Mutational analysis of a minibinder against creatinine amidohydrolase

The binder covered a largely hydrophobic surface of creatinine amidohydrolase from Bacteroidaceae, made up of a β-strand, the helices flanking it and several loops. The starting design, a 63-residue minibinder, paired its third strand with that target strand and laid its helix against the target's helices. All structures and changes in binding described here were computed, and none was measured.

Target sequence: MVLPYITAGSQNPGQRGLDFCIHYRYETQKAILSDIVASLYAQGYRKMVIINGHGGNTFKSMIRDLSLDYPDFLIASSEWFAFVPAKEYFDEPGDHADELETSVMMHYHPELVNLDEAGNGDYKKFTSQMLNEKVAWIPRNWQKVSQDTGIGNPKKASARKGKKYAEAVVAKYALLFEELVHKELY

Starting binder: MRKYRVVVLDYDDDGEAEEEVFEIDDDDDNLYERMKEVIDFFLSFPFRSGGSSSYLIIVFPKD

Predicted complex (target, then binder):
Amino acid sequence: MVLPYITAGSQNPGQRGLDFCIHYRYETQKAILSDIVASLYAQGYRKMVIINGHGGNTFKSMIRDLSLDYPDFLIASSEWFAFVPAKEYFDEPGDHADELETSVMMHYHPELVNLDEAGNGDYKKFTSQMLNEKVAWIPRNWQKVSQDTGIGNPKKASARKGKKYAEAVVAKYALLFEELVHKELY
Amino acid sequence: MRKYRVVVLDYDDDGEAEEEVFEIDDDDDNLYERMKEVIDFFLSFPFRSGGSSSYLIIVFPKD
């Protein structure tokens, strides 16, 4: 069974100034997930997968906490964009509004994509080399980042590449779901 | 043989929920195509990648 599509998630700090960009605090997101899990548990369900559409959402810490209360409830999280190697499908993969995401959108909704209005994927790097090398993580301020360097290029996007990538993602999920239905965890 | 009903609720401009139902058979060779339909539906949402922080929950059958 698939639950209603959930829009209550986290936004990057630089995007919170955009109209209708609604940020839900971590505590709110955890409360929503906790109520979902509690309801499903009371109904006798014991296994679920979260398919995350946005890298700013953080489910692993919530699942660890929920496992204290529900140790017999298998709760898995997955990011649809994270486990198929983007470099095998795209010329200039990047972080946001990049070739990968634009290509997938062009496959499903070509009418919603205008490449002439798309940025060229330029992002300002941190002045700290070690932050650019990901020795530590901070949230990016996209208002300050989106003008300097190519991290990805949405103008390289195509519906054909989006279709091939989406097919690879779907194949992995189909196999995962078969395994979770039919196999013991260990 | 189990049949999975994948029910997705989407809210339209009037706040009414629209239901999409996918029937999935766990023992047929069509599991890939049925899961493709679910994931295709999830990835096809007009605003999912345009600053959306959306996610989907798939619930497995009871034992």

Each round modified the current lead, and only mutations that produced a new lead were carried forward.

Round 1 introduced Y55V in the third strand, where the tyrosine had touched target Ile6, Ile50 and Phe59. The mutation increased predicted affinity and was retained. The binder shifted, and its valine kept only the Phe59 contact, suggesting that a smaller side chain let the strand settle more favorably.

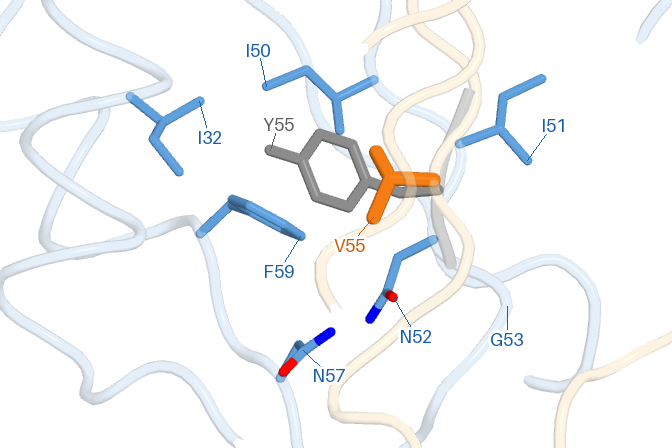
Y55V near target Ile50 and Phe59, with the old side chain gray, the new one orange and target residues blue. Throughout, dashed lines are the polar contacts of just the one model drawn; the text follows the consensus of the predictions, so the two can differ.

Round 2 tested D12P at a first-strand position lacking stable target contact. Predicted engagement was comparable to that of the current lead. Although the pose moved, the proline also found no partner, which may explain the tolerance.

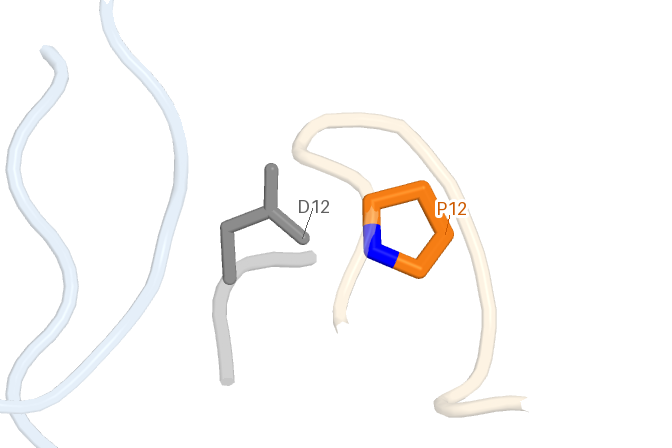
D12P, with the old binder superimposed on the new pose and no target residue close enough to draw.

Round 3 combined F22Y, R48K and V59A. Of the original residues, only Val59 had consistently touched the target, at Leu40 and Tyr45. The variant was predicted to bind about as strongly as the current lead. The alanine kept both contacts and the new lysine reached target His109, but binder Lys62 lost its partners, so gains and losses may have cancelled.

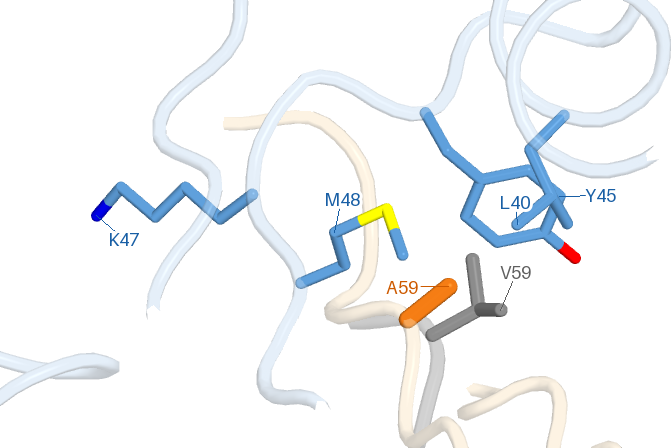
V59A beside target Leu40, Tyr45, Lys47 and Met48.

Round 4 introduced D13K, P46K and K62R. Binder Asp13 had grazed the target, Pro46 had rested on target His109, and Lys62 had engaged target Gln43 through Tyr45. The variant outperformed the current lead in the predictions and replaced it. Binder Lys46 hydrogen-bonded to the backbone of target Gly53 and lay against Trp80, while binder Arg62 preserved the earlier contacts. Removing a helical proline plausibly helped, although it was not tested alone.

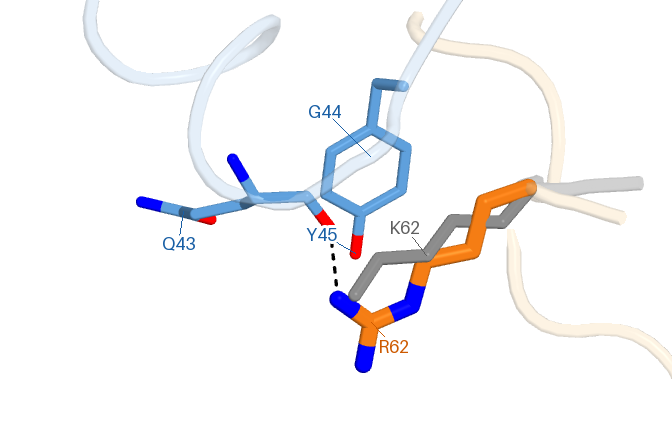
K62R beside target Gln43, Gly44 and Tyr45.

Round 5 tested P61K at a loop proline that brushed target Tyr45. The mutation decreased predicted affinity. The lysine made the same marginal contact, so the interface offered little explanation; proline's rigidity may have steadied the end of the binder's third strand.

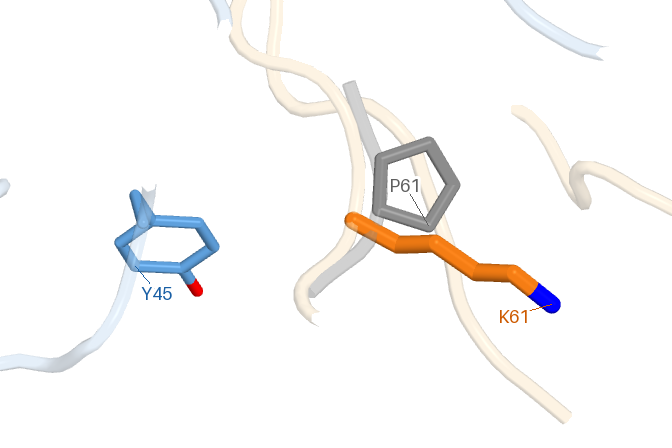
P61K beside target Tyr45.

Round 6 paired S53E with F60I. The serine had hydrogen-bonded to target Gln11, and the phenylalanine had nestled among target Lys47, Val49, Phe177, Leu180 and Val181. Modelled engagement fell below that of the current lead. The glutamate exchanged Gln11 for target His54, the isoleucine lost Val49, and binder Ser44 and Lys46 lost hydrogen bonds. Either mutation could have been responsible.

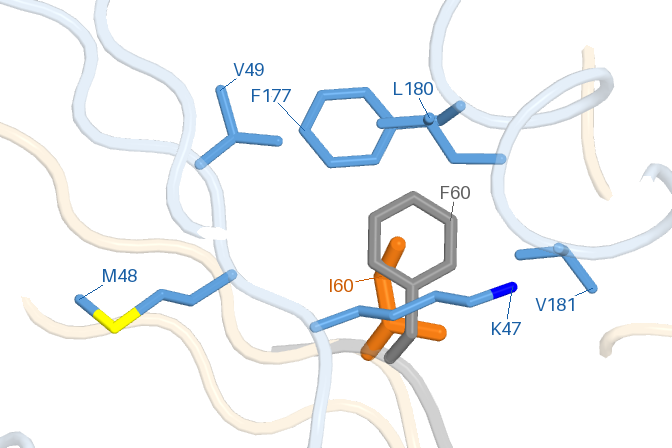
F60I among target Lys47, Val49, Phe177, Leu180 and Val181.

Round 7 changed the same serine alone, through S53G. This binder was expected to bind about as strongly as the current lead. Glycine lost the bond to target Gln11 and only skimmed His54, implying that the bond contributed little.

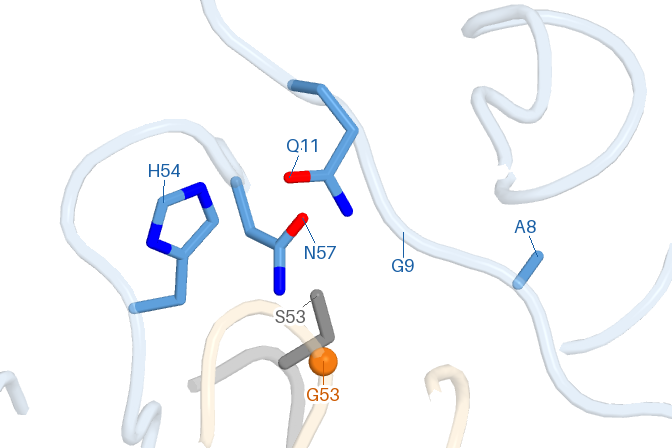
S53G near target Gln11, His54 and Asn57.

Round 8 introduced D14Q in a loop that lightly touched target Ile6 and Tyr24. In the predictions, the variant performed like the current lead. The glutamine lay against Tyr24 and formed a backbone hydrogen bond with it, apparently without net benefit.

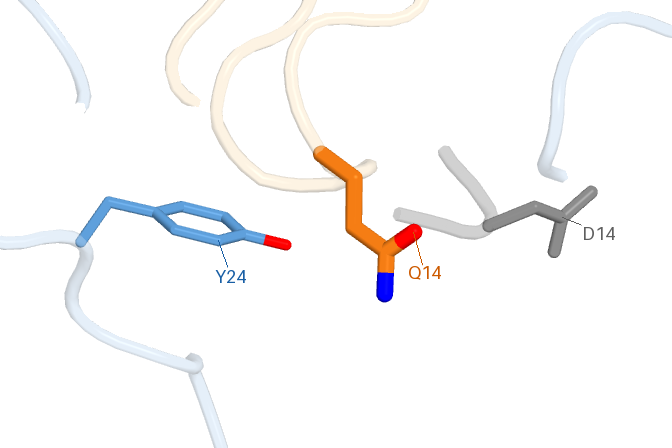
D14Q beside target Tyr24, with the old binder superimposed on the new pose.

Round 9 combined D26A, at a position without persistent contact, with V59A, facing target Leu40 and Tyr45. The pair increased predicted affinity and was carried forward. Binder Ala59 additionally reached target Met48, binder Ile57 met target Ile50, and binder Asp28 hydrogen-bonded to target His182. Because V59A had also appeared in the neutral round 3, the gain may have depended on D26A or the surrounding sequence.

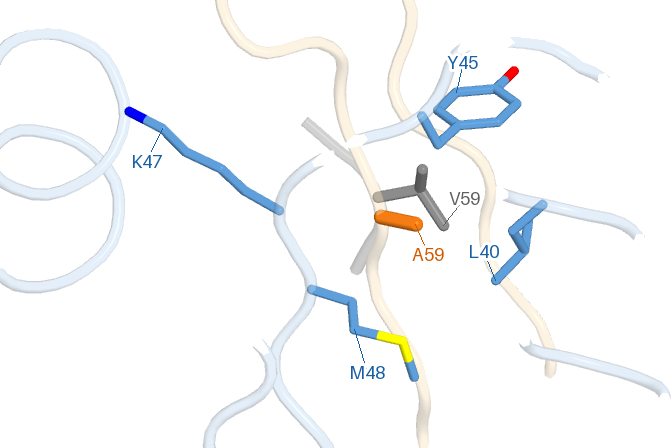
V59A among target Leu40, Tyr45, Lys47 and Met48.

Round 10 introduced S52N, I58Y and A59K. The serine had bonded to target His54, the isoleucine had paired with target Val49 and touched Phe177, and the alanine had faced target Leu40, Tyr45 and Met48. Predicted engagement was greatly reduced. The tyrosine took over the alanine's site, the lysine made only glancing contacts, and the backbone pairing changed. The strand had apparently slipped out of register, perhaps to avoid burying a charge or accommodating the larger ring.

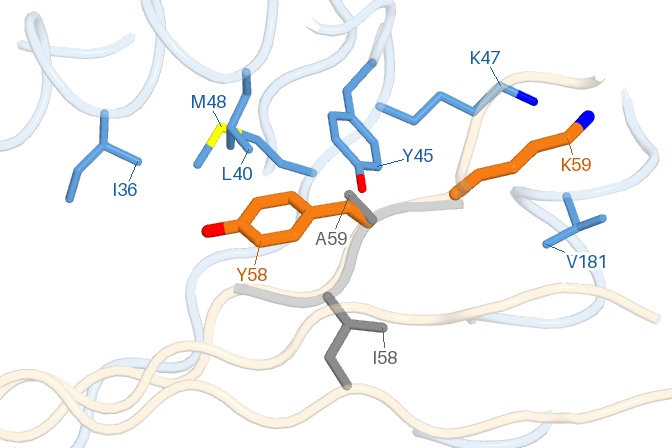
I58Y and A59K near target Leu40, Tyr45 and Met48, with the old binder superimposed on the new pose.

Round 11 paired E23K with F42L. The glutamate had hydrogen-bonded to target Tyr45, and the phenylalanine had covered target Ile51 and Gly53. The variant was predicted to bind less strongly than the current lead. In a shifted pose, the lysine had no stable partner and the leucine met target Val2 and Tyr5 instead. Loss of either the hydrogen bond or the aromatic packing could account for the decline.

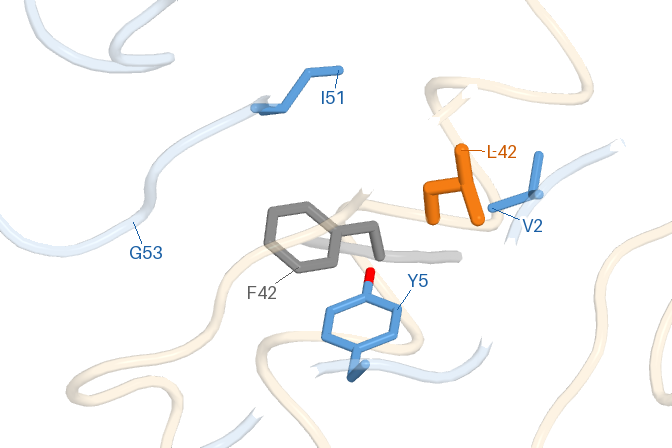
F42L near target Val2, Tyr5, Ile51 and Gly53.

Round 12 tested I58R alone, at the strand position adjoining target Val49 and Phe177. The variant fell far short of the current lead in predicted binding. Arginine kept both contacts, but the binder moved and lost interactions with target Ile50, Gly53 and Glu178. A long, charged side chain probably suited this hydrophobic site poorly.

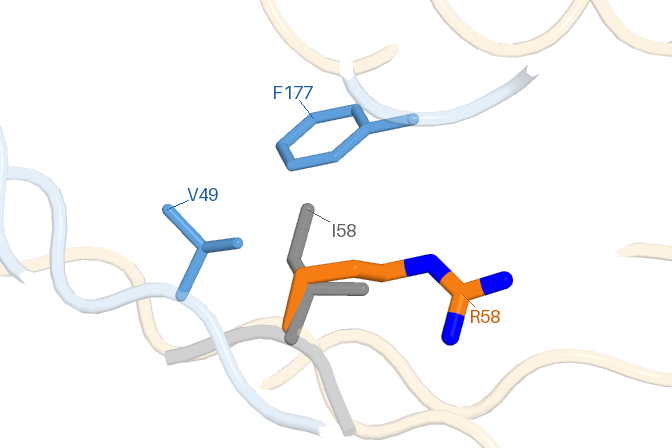
I58R beside target Val49 and Phe177.

Round 13 combined R2N, A17W and L31R. The original arginine had touched target Val181, the leucine had touched target Glu178 and Val181, and the alanine had no regular partner. These mutations left predicted affinity essentially unchanged. Binder Arg31 formed a salt bridge with Glu178, and the tryptophan reached target Tyr24 and Ile32. Binder positions 2 and 4 lost contact with Val181, possibly offsetting those gains.

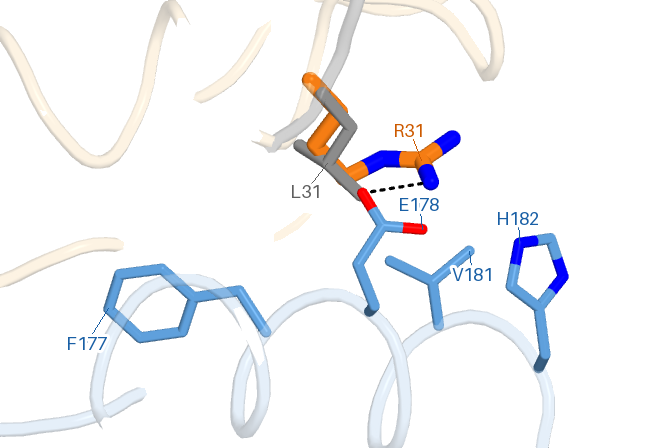
L31R near target Glu178, Val181 and His182.

Round 14 introduced D10F, I58V and F60I. The aspartate had lacked lasting contact, whereas binder Ile58 and Phe60 had both paired with the target strand and touched target Phe177. Modelled engagement improved, and the variant became the current lead. The pose shifted, binder Phe10 met target Ile6, and both smaller strand residues stayed paired and in contact with Phe177. The added hydrophobic contact may have helped, but no mutation was isolated, and F60I had also been part of the decline in round 6.

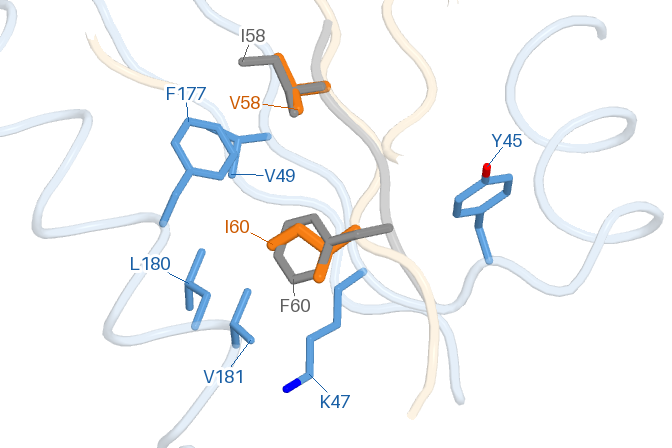
F60I and I58V near target Lys47, Val49, Phe177 and Leu180.

Round 15 combined D12Q, S53E and L56V. The aspartate and serine had only grazed the target, while the leucine had both paired with and leaned on target Ile51. Binding was predicted to be weaker than for the current lead. The valine kept the backbone bond but lost the packing, and the glutamate again met target His54. Both variants carrying S53E had thus declined, suggesting, without proving, that glutamate was unfavorable there.

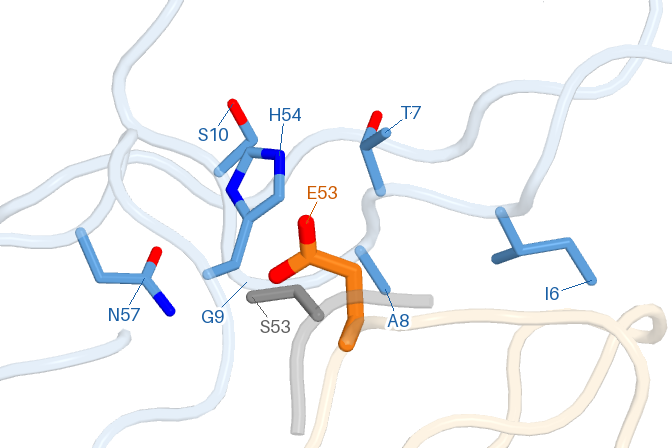
S53E near target Gly9, His54 and Asn57.

Round 16 tested K46N, where the lysine had lain against target Gly53 and Trp80. The variant roughly matched the current lead in predicted binding. Asparagine lost Trp80 but hydrogen-bonded to the Gly53 backbone, suggesting that a positive charge was not essential here.

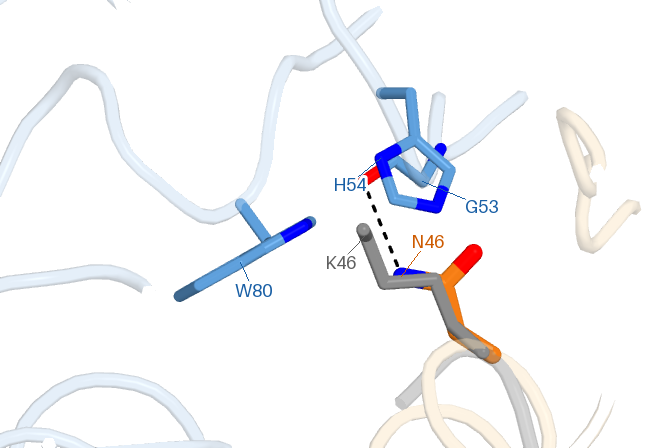
K46N beside target Gly53, His54 and Trp80.

Round 17 introduced K3P, M35F and V55E. The lysine had made a backbone hydrogen bond with target Tyr45, the methionine had touched target Ala174 and Phe177, and the valine had touched target Phe59. Together the mutations decreased predicted affinity. The proline kept the bond, the phenylalanine lost Ala174, and the glutamate bonded to target Asn57 while lying against Ile50 and Phe59. Placing a carboxylate among hydrophobic residues may have cost more than that bond returned.

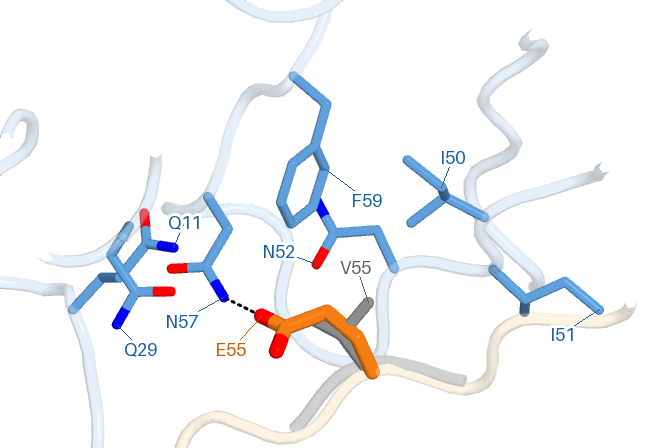
V55E near target Ile50, Asn57 and Phe59.

Round 18 combined K13Y, F42D and S44M. The lysine had brushed target Gly9, the phenylalanine had covered target Ile51 and Gly53, and the serine had touched target Tyr108 and hydrogen-bonded to His109. Computed engagement dropped far below that of the current lead. The binder moved, bringing the tyrosine to target Tyr5, the aspartate to His109 and the methionine to Trp80. The helix had probably lost both a hydrophobic anchor and the bonds that positioned it.

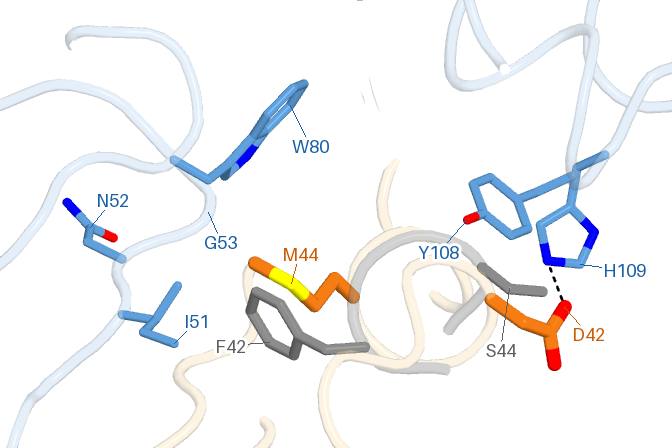
S44M and F42D near target Ile51, Trp80, Tyr108 and His109, with the old binder superimposed on the new pose.

The best design was the lead from round 14, carrying D10F, D13K, D26A, P46K, Y55V, I58V, V59A, F60I and K62R. It was predicted to bind far better than the starting design, and its interface was modelled with confidence.

Final binder: MRKYRVVVLFYDKDGEAEEEVFEIDADDDNLYERMKEVIDFFLSFKFRSGGSSSVLIVAIPRD

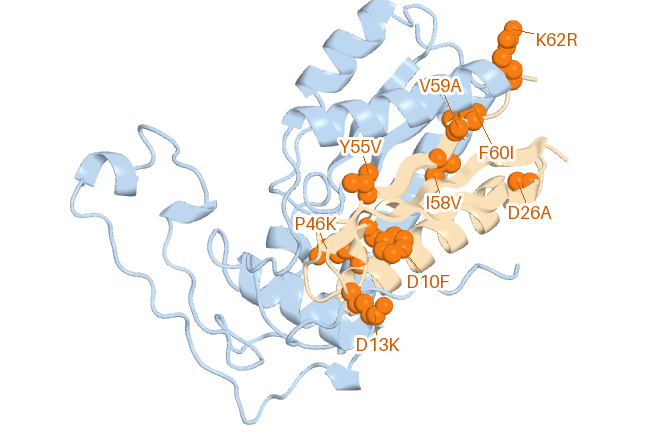
The final complex, with the target pale blue, the binder pale orange and side chains that differ from the start as orange spheres.

Overall, the predictions favored a binder strand paired with the target backbone from Lys47 to Gly53 and lined with aliphatic side chains. Binder Val55 faced target Phe59, Leu56 faced target Ile51, and Ile57 faced target Ile36, Met48 and Ile50. Binder Val58 and Ile60 shared target Phe177, and a small residue at binder position 59 fitted against target Leu40 and Tyr45. On the binder helix, the favored designs kept hydrophobic Met35 near target Phe177, aromatic Phe42 on target Ile51, and small, polar Ser44 beside target His109. Binder position 46 accepted lysine or asparagine, and position 53 accepted serine or glycine.

The predictions argued most directly against arginine at binder position 58 and lysine in place of binder Pro61. Combined mutations also cautioned, less conclusively, against charges at binder positions 42, 53, 55 and 59 and a bulky ring at 58. Extra peripheral contacts often brought no predicted gain, whereas the largest predicted losses all accompanied a new charge in the hydrophobic center of the interface.